# Variants of a minibinder against a DUF4352 domain-containing protein

The target was a DUF4352 domain-containing protein from Candidatus Dojkabacteria.

Target sequence: MLMTGCSFEKEIEMLTPEWIDSSGSEAEVRLQDLSALIKVNRYATAVDTDDDLQLVLFELEIVNLSNNYFPCSSSFFTIGIGESDFTQAEYLPNNLLIEDLPVKEIYINESCQGVIAFWLPIDSDTSDIALEFNGYYREATKYRIDFN

Starting binder sequence: SPSGEDRDAQIRRFLPFIAEKIELRERLARELARRGRSRRDRERLERNLEEIIRLAVLARRMAAFLRR

The predicted pose of the binder on its target:
């Protein structure tokens, strides 16, 4: 019997996103006097699933449009489903070979690129998803970023 | 110079944005810690704690551009 005389090695299955091209999807956003262009280059849904959740990814490019530094972090992004529920962006799971959106200041005339992740209800409808860039004081500055 | 002072004022206004995002990440981390000990929940918790550190480092770097 293999169970009594053999070791069992667990393998962690690598995730392989099925990307959907969304080139041309972009929005200009502001933080006070500063501005940036947020591009959604591609996205993927149901990258990983369990009974309750699916992993959804967005590959973003952030272009600094201002004459000062622009802060970059996945923490500036939330996603809503339907009318109201908003989930904070999370970092990628360890079994993806994809670059996270960096946490850095974007210098004048520069941009940064990377992937942000969300764990959403398994039944989420992509047409009901609202990706948003959030400013200070919660609801003071929210920018919808169309991606499909 | 006017541009140096304008940059400093803008950086000072960014620090509360970063602080707010740290608070949001702390709330998520507490929820993940409360939910359970699945491998997925543990990985998400670790990634959120790492993000808090990265945000704090970003805040320190931006503060270092101030002239005071």
């Amino acid at each position: 019997m293999l169970m009594t005389g053999c070791s069992f090695e667990k393998e962690i299955e690598m995730l392989t996103p099925e990307w959907i091209d969304s080139s041309g999807s972009e929005a200009e956003v502001r933080l006070q006097d500063l501005s940036a262009l947020i591009k959604v280059n591609r996205y993927a849904t149901a990258v990983d699933t369990d009974d309750d959740l699916q992993l959804v990814l967005f590959e973003l490019e952030i272009v600094n449009l201002s004459n000062n530094y622009f802060p970059c972090s996945s923490s500036f992004f939330t996603i809503g489903i339907g009318e109201s529920d908003f989930t904070q962006a999370e970092y990628l799971p360890n079994n993806l070979l994809i670059e996270d959106l960096p946490v850095k200041e974007i210098y004048i005339n520069e941009s940064c690129q990377g992937v942000i992740a969300f764990w959403l209800p398994i039944d989420s409808d992509t047409s009901d998803i609202a990706l948003e860039f959030n400013g200070y004081y919660r609801e003071a500055t929210k920018y919808r970023i169309d991606f499909n | 110079s006017p541009s140096g002072e304008d940059r400093d004022a803008q950086i000072r206004r960014f620090l509360p944005f970063i602080a707010e995002k740290i608070e949001l990440r702390e709330r998520l981390a507490r929820e993940l810690a409360r939910r359970g000990r699945s491998r997925r929940d543990r990985e998400r918790l670790e990634r959120n704690l790492e993000e808090i550190i990265r945000l704090a480092v970003l805040a320190r770097r931006m503060a270092a551009f101030l002239r005071r």

All structures and changes in binding described here were computed, not measured.

## F65H

The F65H variant was predicted to bind far better than the starting design. In helix 2 of the binder, Phe65 had rested against target Tyr69. Histidine kept that contact and added hydrogen bonds to target Tyr69 and Glu105, suggesting that the site suits a ring with polar atoms. The start of the binder also gained contacts with target Asp33, Asn67 and Asn68. This variant became the baseline for comparison.

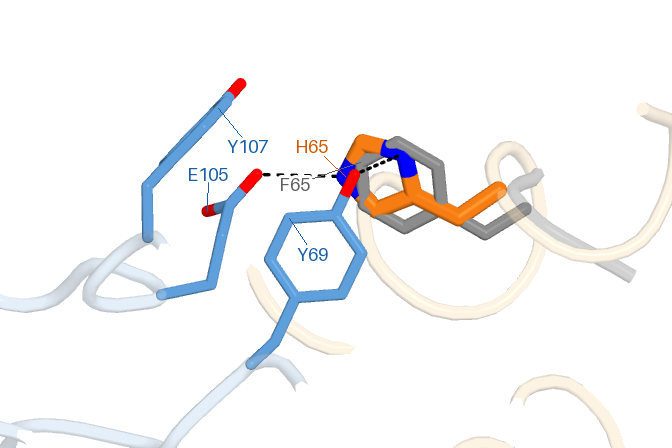
F65H near target Tyr69, Glu105 and Tyr107, with the old side chain in gray, the new one in orange and target residues in blue. The close-ups each come from a single predicted structure, whose polar contacts are dashed; some don't hold up in repeat predictions, and the text doesn't count them.

## F17A+E51M

Introduced into the binder, F17A+E51M improved the predicted affinity. In helix 1, Phe17 had lain against target Leu31, Gln32, Phe76 and Tyr136, whereas alanine only grazed Leu31 and Gly135. In helix 2, Met51 exchanged the glutamate's hydrogen bonds to target Ser73 and Ser75 for nonpolar contact with Tyr91 and Val103. Binder Glu43 also reached target Pro93 and Asn94. Removing a charge beside a hydrophobic patch may have helped, but neither change was tested alone. Both joined F65H in the baseline.

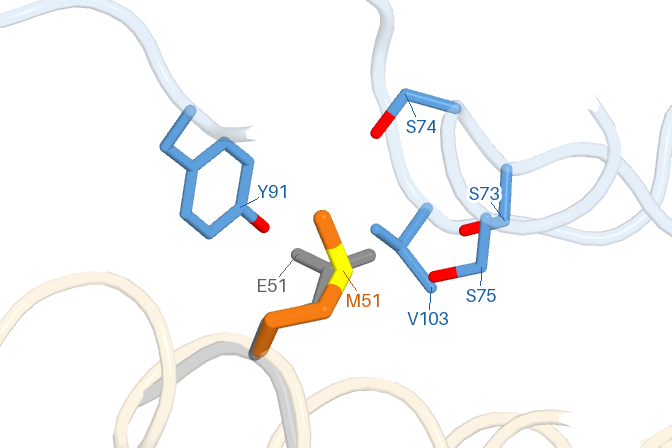
E51M with target Ser73, Ser75, Tyr91 and Val103.

## K21L

K21L strongly destabilized the modelled complex. Lys21, in binder helix 1, had lain along target Ser75 and Phe76 and donated a hydrogen bond to the Asn134 backbone. Leucine cannot form that side-chain bond, which may explain the loss, although the variant gave no reliable binding pose to inspect. The change was discarded.

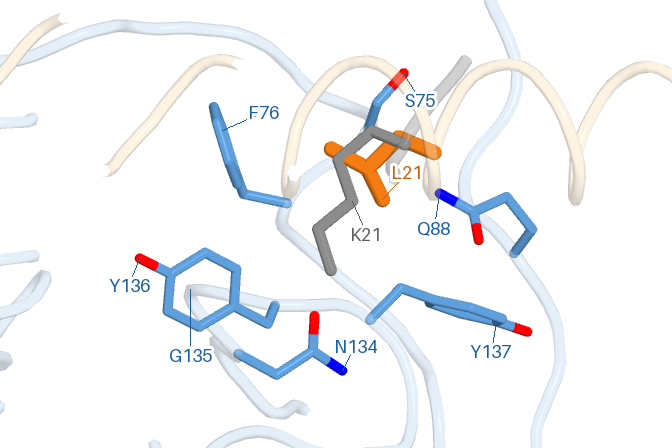
K21L with target Ser75, Phe76 and Asn134.

## I11Y

I11Y was predicted to be binding-neutral. Ile11, in binder helix 1, had only brushed target Asn68, while the longer tyrosine reached target Glu105 and hydrogen-bonded to it. However, binder Arg7 lost its hold on target Asn68, so gains and losses may have cancelled. The baseline kept isoleucine.

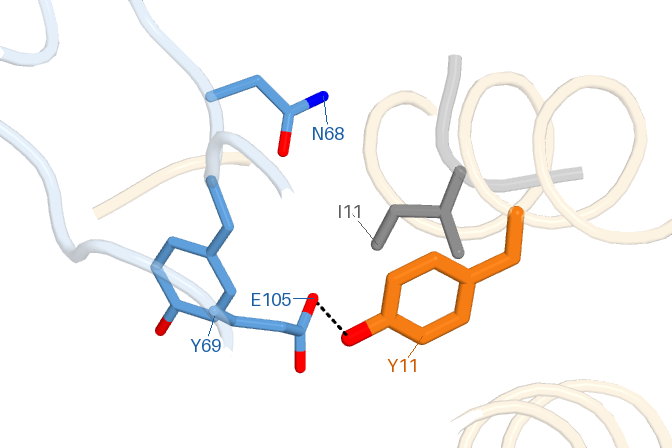
I11Y with target Asn68, Tyr69 and Glu105.

## K21L+R54L

For K21L+R54L, the computed affinity was far lower than the baseline's. The binder shifted on the target, and neither leucine held a stable contact. Lys21 had engaged target Ser75, Phe76 and Asn134, and Arg54, in helix 2, had touched target Val103. Because K21L alone had been highly damaging, the result said little about R54L. Neither change was kept.

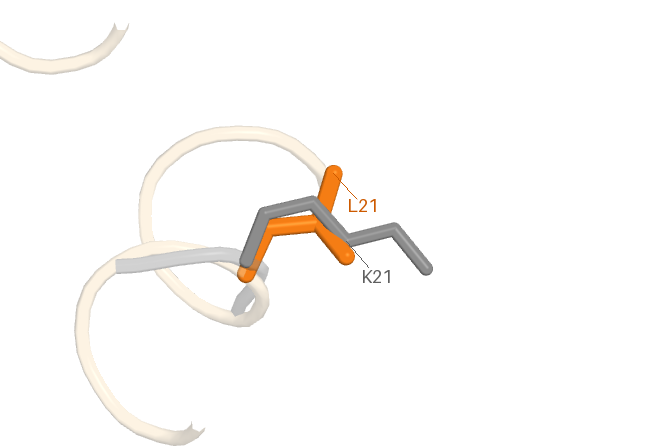
K21L with the previous binder superimposed on the new pose and no target residue near enough to draw.

## H65W

For predicted binding, H65W was detrimental. Tryptophan at binder position 65 stayed against target Tyr69 but lost the histidine's hydrogen bond to target Glu105. Phenylalanine had lacked this bond too, suggesting that a well-placed donor mattered more than ring size. Histidine was retained.

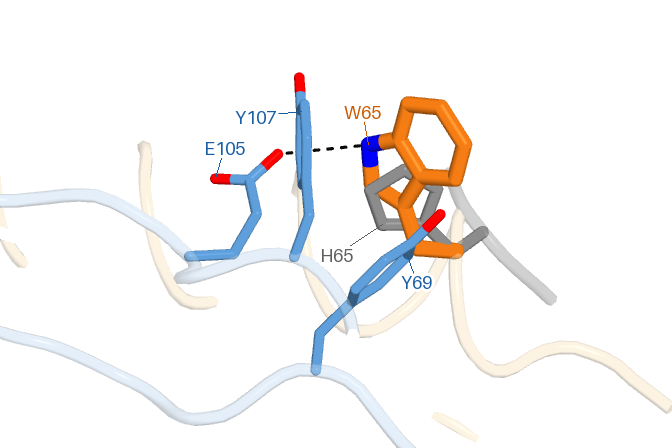
H65W with target Tyr69, Glu105 and Tyr107.

## R54S

The predicted binding of the R54S variant paralleled that of the baseline. Serine preserved the contact of binder Arg54 with target Val103 and added a hydrogen bond to target Tyr91, while binder Glu20 lost its bond to the target Tyr137 backbone. The arginine's length and charge appeared dispensable, but the baseline was left unchanged.

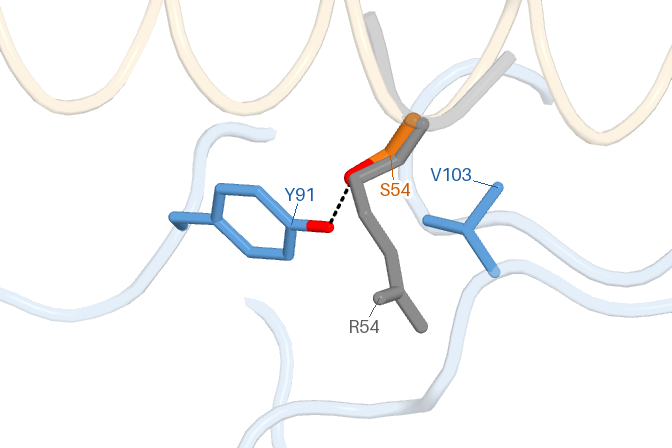
R54S with target Tyr91 and Val103.

## R54Y

With R54Y in the binder, the expected affinity was conserved. The tyrosine ring met target Tyr91 as well as Val103, yet the added contact brought no clear benefit. Small polar, aromatic and charged side chains thus all seemed acceptable here. Arg54 remained.

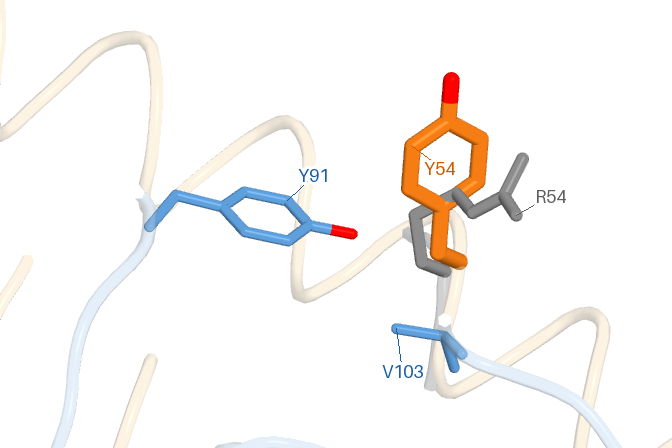
R54Y with target Tyr91 and Val103.

## Q10N+K21A

Q10N+K21A destabilized the modelled complex. In binder helix 1, Asn10 kept the glutamine's hydrogen bond to target Asn68 and touched Leu34 instead of Asp33. Ala21 scarcely reached target Ser75 and lost the lysine's contacts with Phe76 and Asn134. Given the K21L result, removal of the lysine was a plausible cause, though Q10N may have contributed. The pair was dropped.

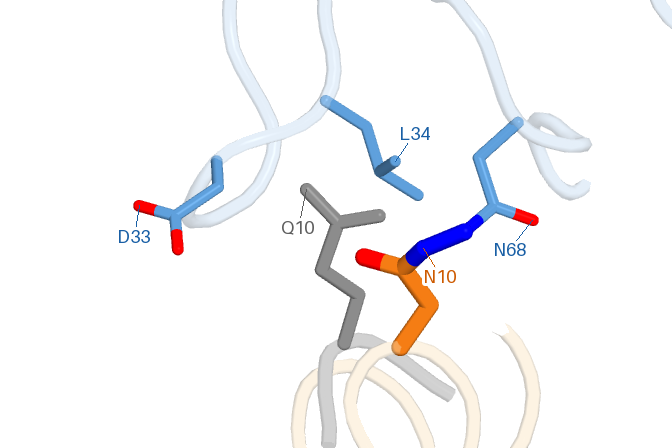
Q10N with target Asp33, Leu34 and Asn68.

## R47P

R47P was a large loss for predicted binding. Arg47, in binder helix 2, had formed a salt bridge with target Asp100 and a hydrogen bond to the Leu92 backbone while lying against Tyr91. Proline kept only the Tyr91 contact. It also lacks the backbone NH that a helix needs, so both lost polar bonds and helix strain could have been responsible. Arginine was retained.

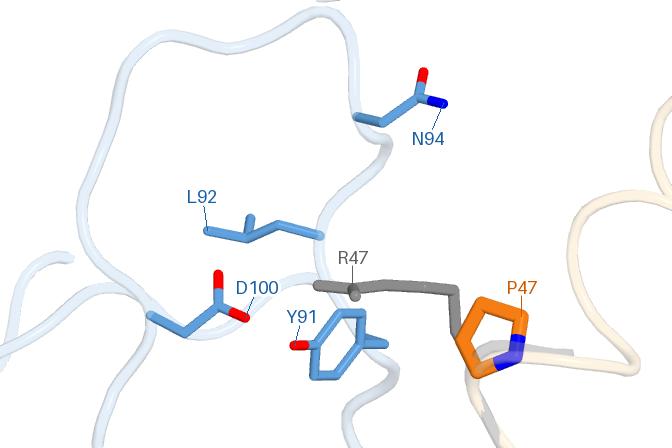
R47P with target Tyr91, Leu92 and Asp100.

## K21A+L55F

The computed affinity of K21A+L55F was much lower than the baseline's. Binder Lys21 and Leu55, on different helices, had both touched target Ser75, and the variant could not be placed on the target with confidence. It fared worse than the earlier alanine-containing pair, so the bulkier Phe55 may have added crowding, but this was not isolated. Neither change was carried forward.

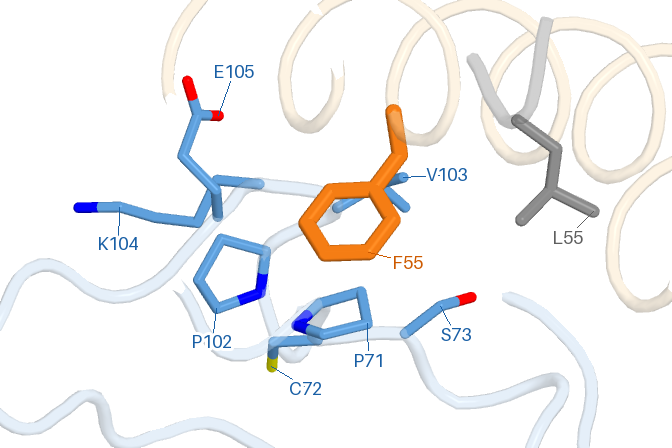
L55F superimposed on the earlier design's pose, near target Pro71, Ser73 and Val103.

## M51Q+M62I

M51Q+M62I was neutral for predicted binding. In binder helix 2, Gln51 stayed against target Tyr91, gave up Val103, and hydrogen-bonded to Ser74 and the Tyr91 backbone. Ile62 touched target Pro71 where methionine had touched Tyr69. Position 51 therefore appeared to accept an uncharged polar residue, at least in this pairing. The baseline kept both methionines.

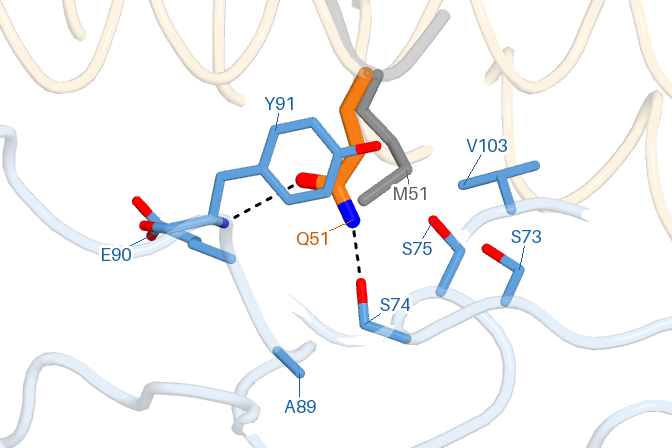
M51Q with target Ser74, Tyr91 and Val103.

## E50V+L58D

The E50V+L58D variant fell far below the baseline in predicted binding and yielded no dependable pose. In binder helix 2, Glu50 had touched target Tyr91, and Leu58 had covered target Val103, Lys104 and Glu105. Aspartate would put a negative charge on that partly nonpolar surface near Glu105, while valine is a weaker helix former than glutamate. Either could have hurt, and both were discarded.

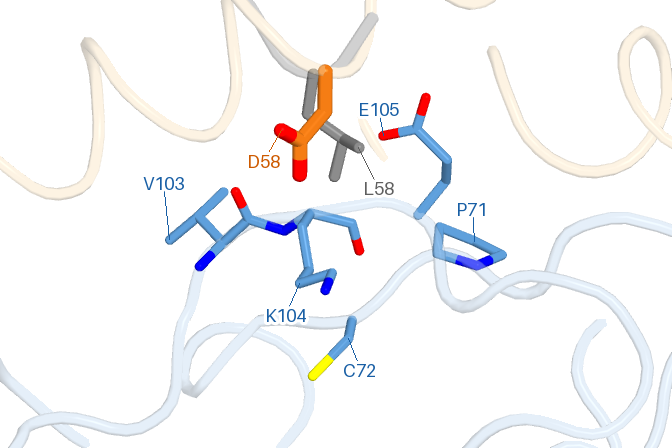
L58D superimposed on the earlier design's pose, near target Val103, Lys104 and Glu105.

## K21G+L24I

Together, K21G+L24I severely compromised the predicted affinity. In binder helix 1, Gly21 lost the lysine's contacts and made only glancing contact with target Tyr136. Ile24 just reached target Gln88, whereas leucine had sat against both Gln88 and Tyr137. Glycine may also have loosened the helix, but the effects could not be separated. The baseline was unchanged.

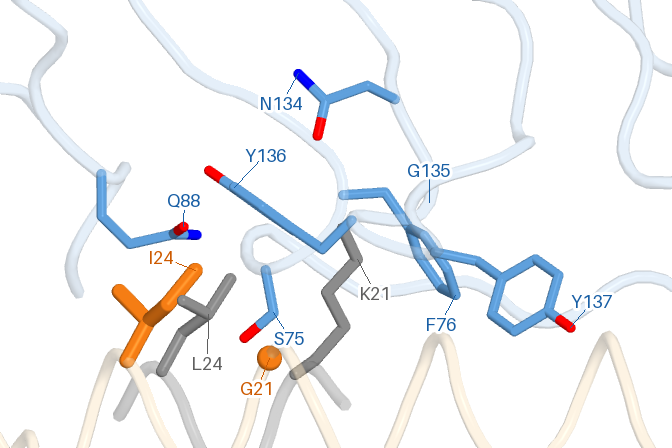
K21G+L24I with target Ser75, Phe76, Gln88, Asn134 and Tyr137.

## E20D

E20D left the modelled complex about as stable as before. The shorter aspartate, in binder helix 1, still touched target Tyr137 but no longer hydrogen-bonded to its backbone. Binder Arg27 also ceased to sit near the like-charged target Arg138. The bond may have been minor, or its loss offset by reduced repulsion. Glu20 was kept.

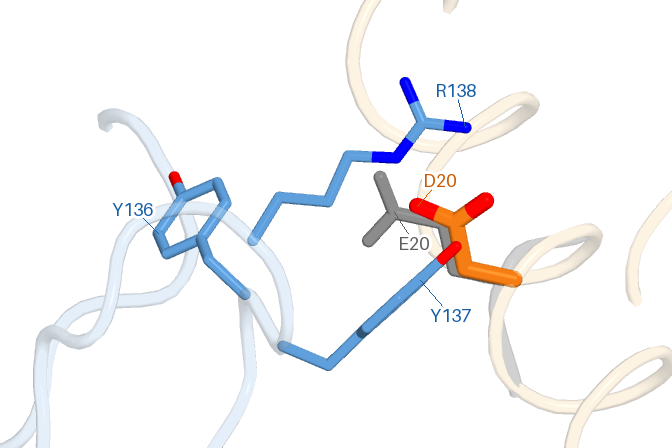
E20D with target Tyr136, Tyr137 and Arg138.

## R61N

R61N was predicted to make little difference to binding. Arg61, in binder helix 2, had formed a salt bridge with target Glu105, which asparagine hardly reached. The bridge apparently added little, perhaps because water competes for surface charges, although the Arg27 repulsion again disappeared. The change was not adopted.

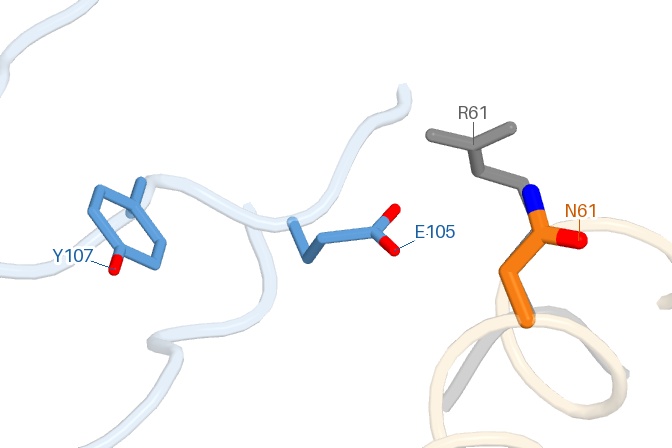
R61N with target Glu105 and Tyr107.

## Final design

The best design carried F17A+E51M+F65H. It was predicted to bind far better than the starting design, with a confidently modelled interface.

Final binder sequence: SPSGEDRDAQIRRFLPAIAEKIELRERLARELARRGRSRRDRERLERNLEMIIRLAVLARRMAAHLRR

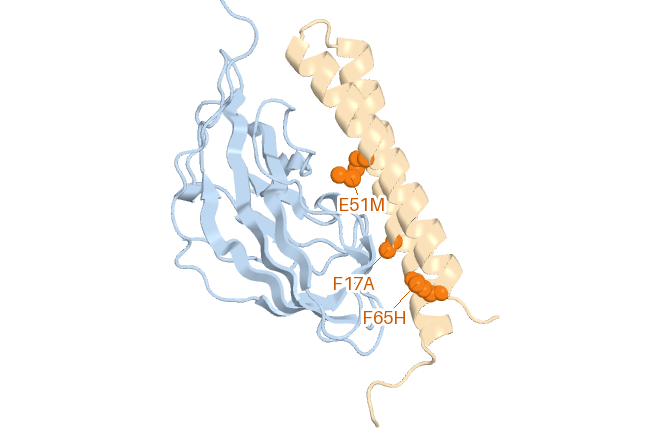
The final complex, with the target in pale blue, the binder in pale orange and side chains that differ from the start as orange spheres.

## What the target favored

The predictions favored three binder residues most clearly. Lys21 supplied a long side chain that lay along target Ser75 and Phe76 and bonded to the Asn134 backbone, and every variant lacking it fared worse. His65 offered a compact polar ring to target Tyr69 and Glu105. Arg47 linked target Leu92 and Asp100, although proline was its only tested replacement.

Evidence from paired changes also supported an uncharged residue at binder position 51 against target Tyr91, room for alanine at 17, and keeping the leucines at 24, 55 and 58. Binder Phe14 sat against target Leu31, Leu34 and Pro71, and binder Arg40 and Arg44 paired with target Asp48, Asp50 and Glu90, but these were never varied. Binder positions 11, 20, 54 and 61 tolerated the changes tried, and extra contacts at 11 and 54 brought no predicted gain.

The predictions argued against replacing Lys21, placing a larger ring at 65 or putting proline at 47, and, less certainly, against glycine in helix 1 or a negative charge at 58.